# Fitting a helical minibinder to a bacterial DUF3253 protein

The site on this bacterial DUF3253 domain-containing protein is rich in arginine and lysine, with a glutamate and a few nonpolar side chains among them. Charged groups are comfortable in water, so a binder that covers them must make up for the hydration they lose.

The target sequence is: MDRSIANTPETFSNEQIAEEILRLVNLRGPKKSICPSEAARHLGGGDYRDIMQQVRDVAAELIQKGDLRATQKGETVDPDEARGPIRLALPEADGA

The starting minibinder, 93 residues long, is: SEELLRAYEEISDTLAALLESDLVRRMGIDPADLRRFDRLYFQFVAAIDNPRRAFRILRQILQLVRRVFGGHPEVVREFRRLYREYRRLLRAQ

Here is the predicted structure of the unmutated complex.
């Protein structure tokens, strides 16, 4: 059997992952958030664990750029300092 | 309510973290059970605006956690705590 038909590993660019994260947080809306595994599962299906680290790295880049916010229990956190699961949300609006 | 939303988020985060944990990787869990966890996770996520439906799904999550993680009582206790807190908040509505 040809590898290209049955067993080609799925890979995703950082741009594809960023687009999916942003799509999901926008659908969720400014008052709510997503778990990073939602993006991984939407792209990777049953193989989502394979891309979890890439998803976390892309999310961290989006946060650093100001396009995304990390939260725990409704409060903004630094994703590099946080222990335990984080959620991803749209940044708060200026003057809010 | 904000408290109910926060409890919902804690449940989804805790389940996602469990299913991504080193514990789950090492347990050799039946793939059918992992698929059922994945289905329950997405059903719970989709129920964000329907707390009664979210609660029914949470009950199913707890039942599956008890069956699959019976040898890990800390996991079962955490999901029992999450279940009780969500129920309390839902009843306070």
């Amino acid at each position: 059997m040809d590898r290209s038909i049955a067993n080609t590993p799925e890979t995703f660019s950082n741009e594809q992952i960023a687009e999916e994260i942003l799509r999901l947080v926008n659908l969720r809306g400014p008052k709510k958030s997503i778990c990073p595994s939602e993006a991984a599962r939407h792209l990777g299906g049953g193989d989502y664990r394979d891309i979890m680290q890439q998803v976390r790295d892309v999310a961290a880049e989006l946060i650093q750029k100001g396009d995304l916010r990390a939260t725990q229990k409704g409060e903004t956190v630094d994703p590099d300092e946080a222990r335990g699961p984080i959620r991803l949300a749209l940044p708060e609006a200026d003057g809010a | 309510s904000e408290e109910l939303l926060r409890a919902y988020e804690e449940i989804s985060d805790t389940l996602a973290a469990l299913l991504e944990s080193d514990l789950v990787r090492r347990m050799g869990i039946d793939p059918a059970d992992l698929r059922r966890f994945d289905r329950l996770y997405f059903q719970f996520v989709a129920a964000i605006d329907n707390p009664r439906r979210a609660f029914r799904i949470l009950r199913q999550i707890l039942q599956l956690v008890r069956r699959v993680f019976g040898g890990h009582p800390e996991v079962v206790r955490e999901f029992r705590r999450l279940y009780r807190e969500y129920r309390r908040l839902l009843r306070a509505q």

All structures and binding outcomes here are computed predictions, not measurements.

The binder meets the target through helix 1, helix 3 and the loop after helix 3. Each round makes one substitution in the best design so far, called the incumbent.

## Round 1: Phe42→Asp

Phe42, on the binder's helix 3, rests against target Arg41 and His42. The Phe42→Asp variant is predicted to bind more tightly than the starting design and becomes the incumbent.

Asp42 only grazes target Arg41, and binder Tyr41 loses contact with target Glu38. With no new salt bridge at this position, the benefit may come from removing a poorly suited aromatic ring.

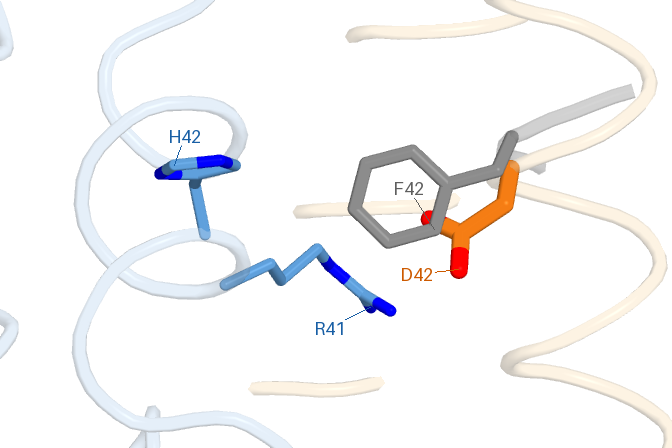
Phe42→Asp is shown with target Arg41 and His42, with the old side chain gray, the new one orange and target residues blue. Dashes in these pictures mark polar contacts in a single prediction; only those that persist from model to model count as bonds in the text.

## Round 2: Ser12→Ala

Ser12, on the binder's helix 1, hydrogen-bonds to target Arg87. Carrying Ser12→Ala, the binder has poorer predicted binding than the incumbent, so serine stays.

Alanine has no hydroxyl and scarcely reaches the arginine, which suggests that a polar group is useful here.

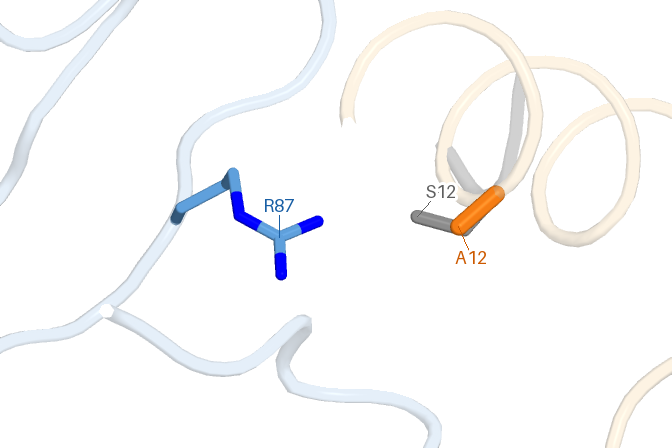
Ser12→Ala is shown with target Arg87.

## Round 3: Tyr41→Phe

Binder Tyr41, on helix 3, lies against target Arg41. Tyr41→Phe is predicted to strengthen binding and is carried forward.

The ring keeps that contact and adds target Cys35, although binder Glu20 loses its hydrogen bond to target Ser37. Without a hydroxyl to accommodate, the ring may settle more easily beside the cysteine.

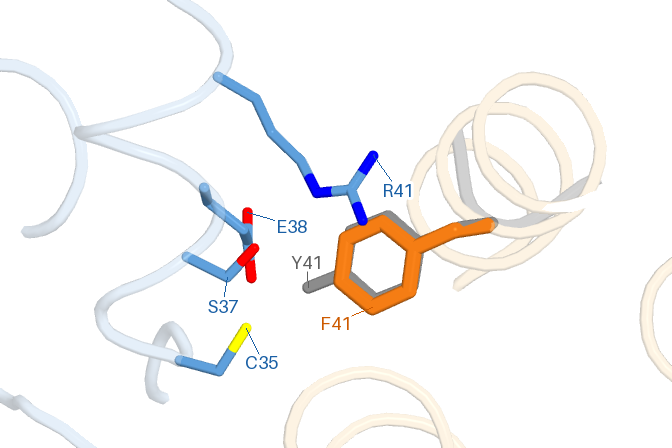
Tyr41→Phe is shown with target Cys35, Ser37, Glu38 and Arg41.

## Round 4: Val45→Ser

Binder Val45, on helix 3, touches target Glu38. Val45→Ser leaves the modelled hold on the target about as it was, and the incumbent stands.

Serine touches the same glutamate, so this contact apparently does not require a nonpolar side chain.

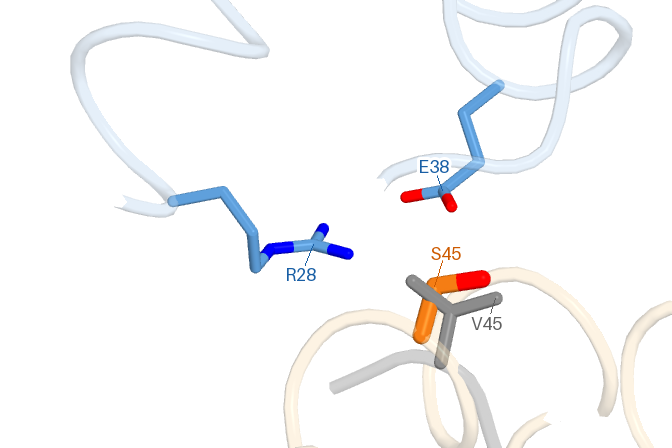
Val45→Ser is shown with target Arg28 and Glu38.

## Round 5: Asp13→Glu

Binder Asp13, on helix 1, sits against target Pro85 and Arg87 and forms a salt bridge with the latter. The Asp13→Glu variant is expected to bind less tightly than the incumbent and is set aside.

The salt bridge survives, but the proline contact disappears, as does that between binder Phe41 and target Cys35. The charge is the same, so the extra methylene probably disturbs the fit.

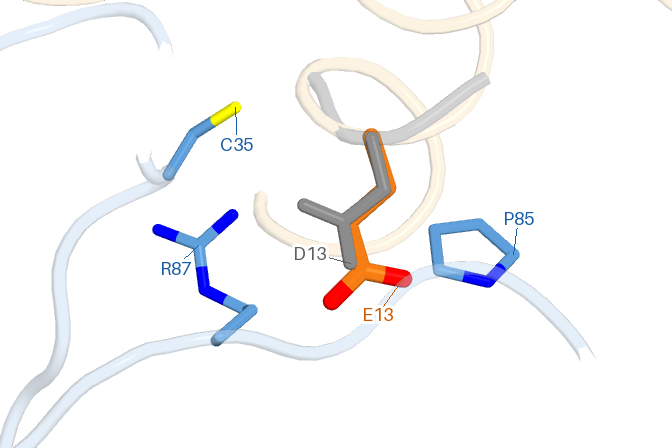
Asp13→Glu is shown with target Cys35, Pro85 and Arg87.

## Round 6: Asp38→Ser

In the incumbent, Asp38 on helix 3 forms salt bridges with target Arg41 and Arg49. With Asp38→Ser, predicted binding is severely impaired, and aspartate stays.

Serine hydrogen-bonds to target Arg41, including through the backbone, but both bridges are gone. This small side chain seems to offer too little in exchange.

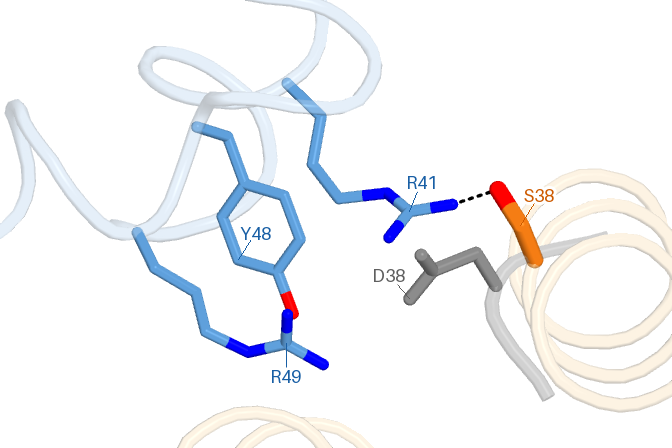
Asp38→Ser is shown with target Arg41, Tyr48 and Arg49.

## Round 7: Asp38→Ile

The same aspartate, paired with target Arg41 and Arg49, now gives way to a branched hydrocarbon. Asp38→Ile is predicted to leave binding roughly unchanged and is not adopted.

Isoleucine finds different partners, target Gly46 and Tyr48. Nonpolar packing plausibly repays the lost salt bridges, so one position can support two quite different chemistries.

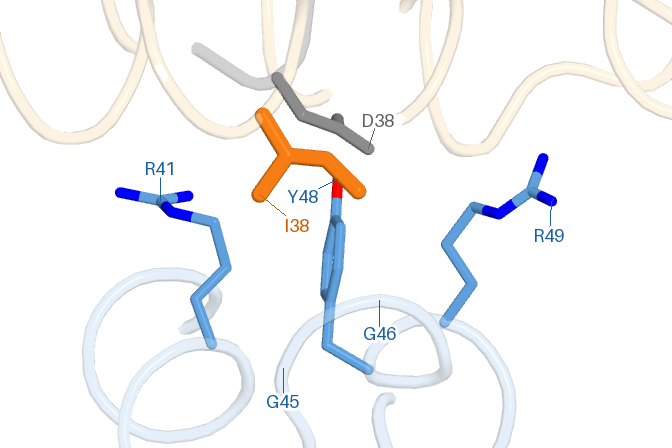
Asp38→Ile is shown with target Arg41, Gly45, Gly46, Tyr48 and Arg49.

## Round 8: Glu9→Gln

Binder Glu9, on helix 1, hydrogen-bonds to target Ser33 and lies along target Arg87 in a salt bridge. Glu9→Gln leaves the computed hold far looser, so glutamate remains.

Glutamine preserves the hydrogen bond and packing but loses the bridge, and binder Ile48 parts from target Arg28. Because the two side chains are so similar in shape, the missing charge is the likeliest cause.

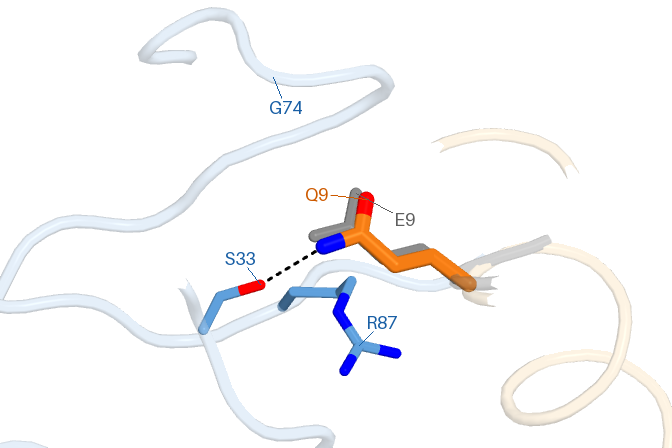
Glu9→Gln is shown with target Ser33, Gly74 and Arg87.

## Round 9: Asp49→Gln

Binder Asp49, in the loop after helix 3, makes a salt bridge with target Lys32. The Asp49→Gln variant is predicted to bind more weakly than the incumbent and is dropped.

Glutamine merely brushes the lysine, suggesting that the charge pair helps secure this loop to the target.

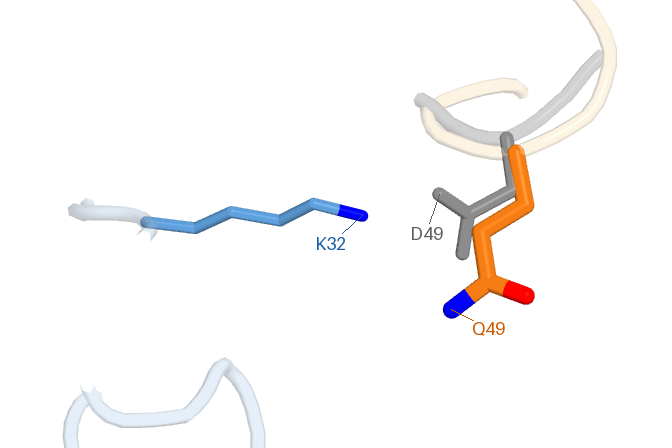
Asp49→Gln is shown with target Lys32.

## Round 10: Ile48→Trp

In the same loop, binder Ile48 nestles against target Arg28 and Lys32. Carrying Ile48→Trp, the binder is expected to bind far more poorly, and isoleucine stays.

Tryptophan touches both residues too, but binder Asp49 loses its bridge to target Lys32. The bulky indole may crowd that pair apart, an example of how a substitution can act through a neighbour.

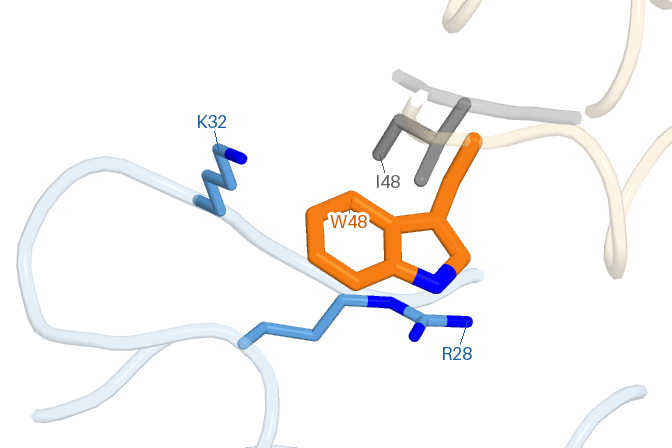
Ile48→Trp is shown with target Arg28 and Lys32.

## Round 11: Asp42→Leu

Binder Asp42, on helix 3, makes only glancing contact with target Arg41. Asp42→Leu is predicted to make little difference to binding, so the incumbent is retained.

Leucine leans on that arginine, and binder Phe41 gains contact with target Glu38. An uncharged residue doing as well supports the idea that round 1 owes more to losing phenylalanine than to gaining an acid.

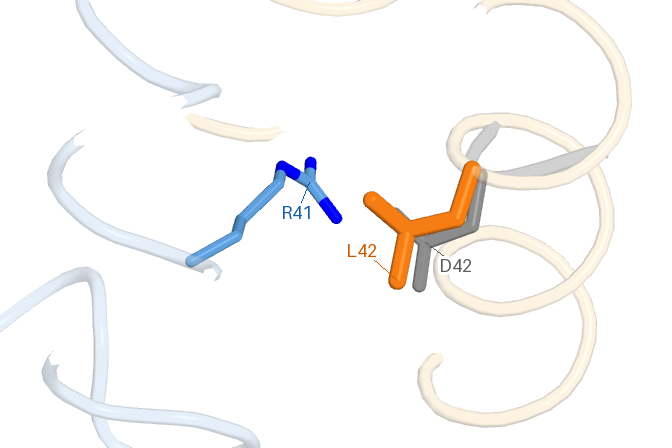
Asp42→Leu is shown with target Arg41.

## Round 12: Ser12→Asn

In the current incumbent, Ser12 on helix 1 only skims target Cys35 and Arg87. Ser12→Asn leaves the predicted hold much as it was and is not kept.

Asparagine hydrogen-bonds to the arginine. That bond may do little more than replace those both groups would make with water.

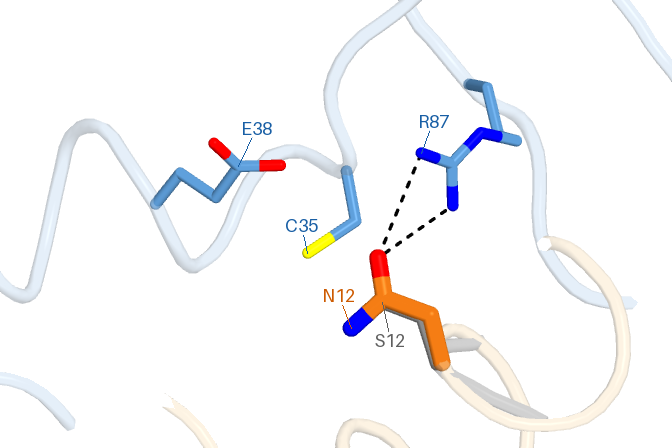
Ser12→Asn is shown with target Cys35, Glu38 and Arg87.

## Round 13: Ser12→Glu

The same serine, just within reach of target Cys35 and Arg87, is exchanged for a longer, acidic residue. The Ser12→Glu variant is expected to bind more tightly and becomes the incumbent.

Glu12 forms a salt bridge with target Arg87 and takes over the target Cys35 contact from binder Phe41. Binder Glu20 also regains its hydrogen bond to target Ser37. These gains appear to outweigh the repulsion from nearby target Glu38.

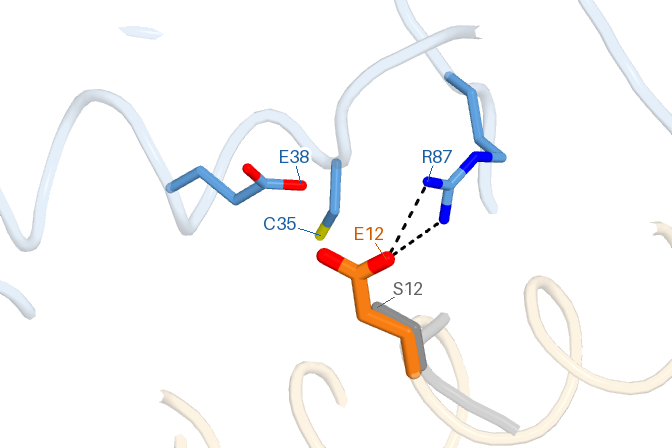
Ser12→Glu is shown with target Cys35, Glu38 and Arg87.

## Round 14: Asp13→Arg

Binder Asp13 touches target Pro85 and is now one of the helix 1 acids paired with target Arg87. With Asp13→Arg, modelled binding is greatly impaired, and the incumbent stands.

The new arginine keeps only the proline contact. Binder Glu9 trades its bridge to target Arg87 for a backbone hydrogen bond, and binder Glu20 loses its bond to target Ser37. Reversing the charge probably upsets the surrounding acidic cluster.

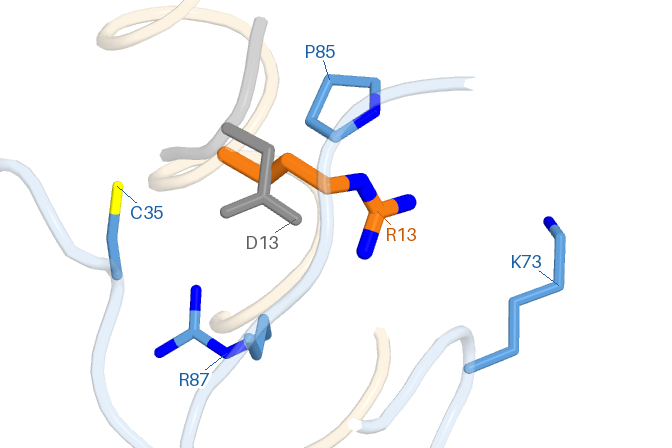
Asp13→Arg is shown with target Cys35, Lys73, Pro85 and Arg87.

## Round 15: Gln60→Arg

Binder Gln60, on helix 4, has no lasting contact with the target. Gln60→Arg is predicted to leave binding essentially unchanged and is not carried forward.

Arginine finds no partner either, presumably because it lies too far from the interface.

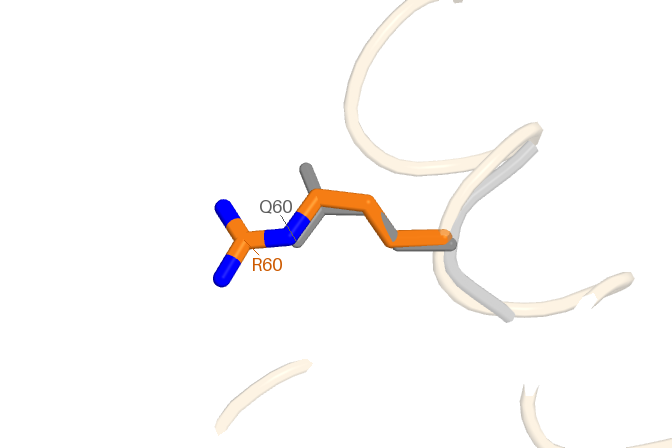
Gln60→Arg is shown with no target residue close enough to draw.

## Round 16: Asp13→Tyr

On helix 1, binder Asp13 still contacts target Pro85 and pairs with target Arg87. Asp13→Tyr leaves the predicted hold much looser, so aspartate is kept.

Tyrosine touches the proline but loses the arginine, and the bond from binder Glu20 to target Ser37 breaks. Together with rounds 5 and 14, this suggests that the position needs both negative charge and a short side chain.

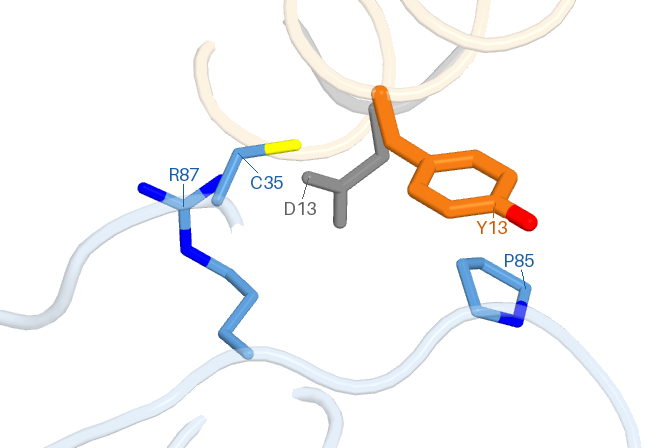
Asp13→Tyr is shown with target Cys35, Pro85 and Arg87.

## Round 17: Gly71→Arg

Gly71 sits in a binder loop and makes no consistent target contact. The Gly71→Arg variant is expected to bind about as well as the incumbent, which stays in place.

The added side chain does not engage the target, which likely explains why its size and charge matter so little.

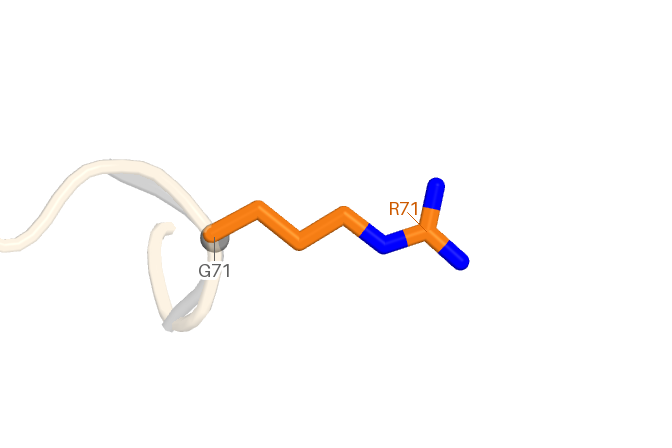
Gly71→Arg is shown with no target residue near enough to include.

## Round 18: Ile48→Val

Binder Ile48, the loop residue against target Arg28 and Lys32, is shortened by one carbon. Carrying Ile48→Val, the binder is about unchanged in predicted binding, and isoleucine remains.

Valine touches only the arginine, but unlike tryptophan it spares the neighbouring salt bridge. The position seems to tolerate trimming better than added bulk.

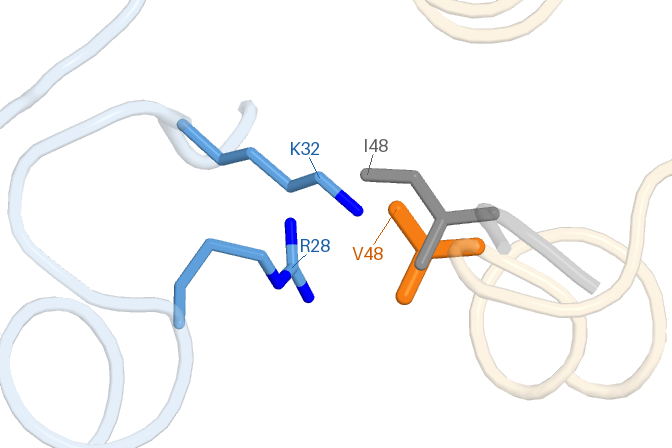
Ile48→Val is shown with target Arg28 and Lys32.

## Round 19: Asp42→Asn

Binder Asp42, lightly touching target Arg41 from helix 3, is replaced by its neutral amide. Asp42→Asn is predicted to leave binding about the same and is not adopted.

Asparagine makes the same faint contact, again suggesting that charge is dispensable here.

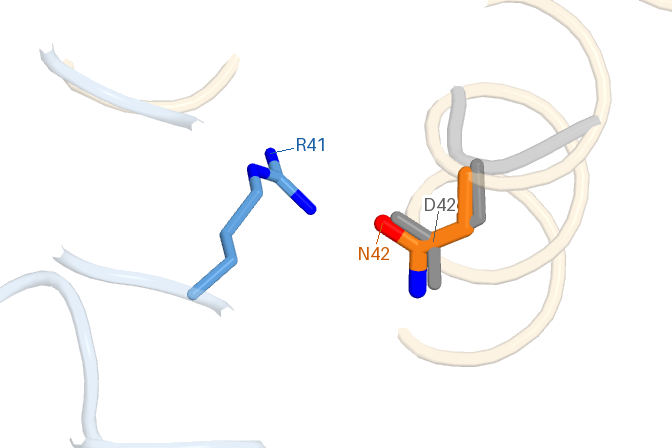
Asp42→Asn is shown with target Arg41.

## Phe42→Asp + Tyr41→Phe + Ser12→Glu

The best design overall combines the substitutions from rounds 1, 3 and 13. It is predicted to bind far better than the starting design, and its interface is modelled with confidence.

Its sequence is: SEELLRAYEEIEDTLAALLESDLVRRMGIDPADLRRFDRLFDQFVAAIDNPRRAFRILRQILQLVRRVFGGHPEVVREFRRLYREYRRLLRAQ

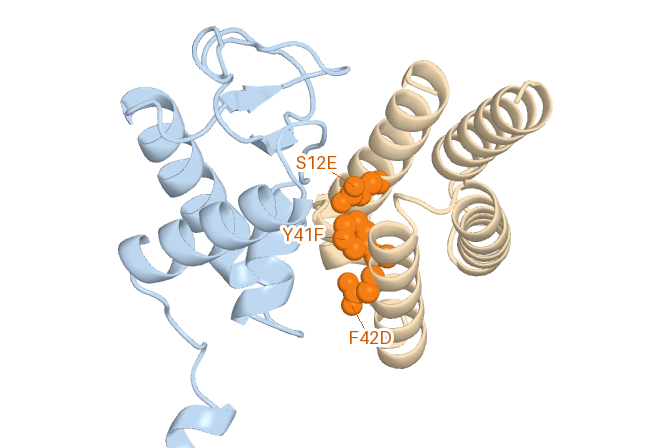
The final complex is shown with the target pale blue, the binder pale orange and the side chains that differ from the start as orange spheres.

## What this target wants from a binder

The predictions favor a cluster of acids on helix 1, with binder Glu9, Glu12 and Asp13 all pairing with target Arg87. Reach appears to matter alongside charge, since glutamate suits position 12 while position 13 prefers the shorter aspartate. Binder Glu20 extends the interface to target Ser37, Tyr48, Met52 and Arg56, though its contribution is untested, as are those of binder Leu5, Arg6 and Leu19.

On helix 3 and its loop, the predictions favor phenylalanine at binder position 41, a compact branched residue at 48 and aspartate at 49 to meet target Lys32. Position 38 can use either aspartate for charge pairing or isoleucine for packing. Position 42 accepts aspartate, asparagine or leucine, and 45 accepts valine or serine.

The changes to avoid, by these predictions, are neutralizing binder Glu9 or Asp49, replacing Asp13, and placing alanine at 12, serine at 38 or a bulky aromatic ring at 42 or 48. Adding arginine away from the interface, at 60 or 71, brings no predicted benefit.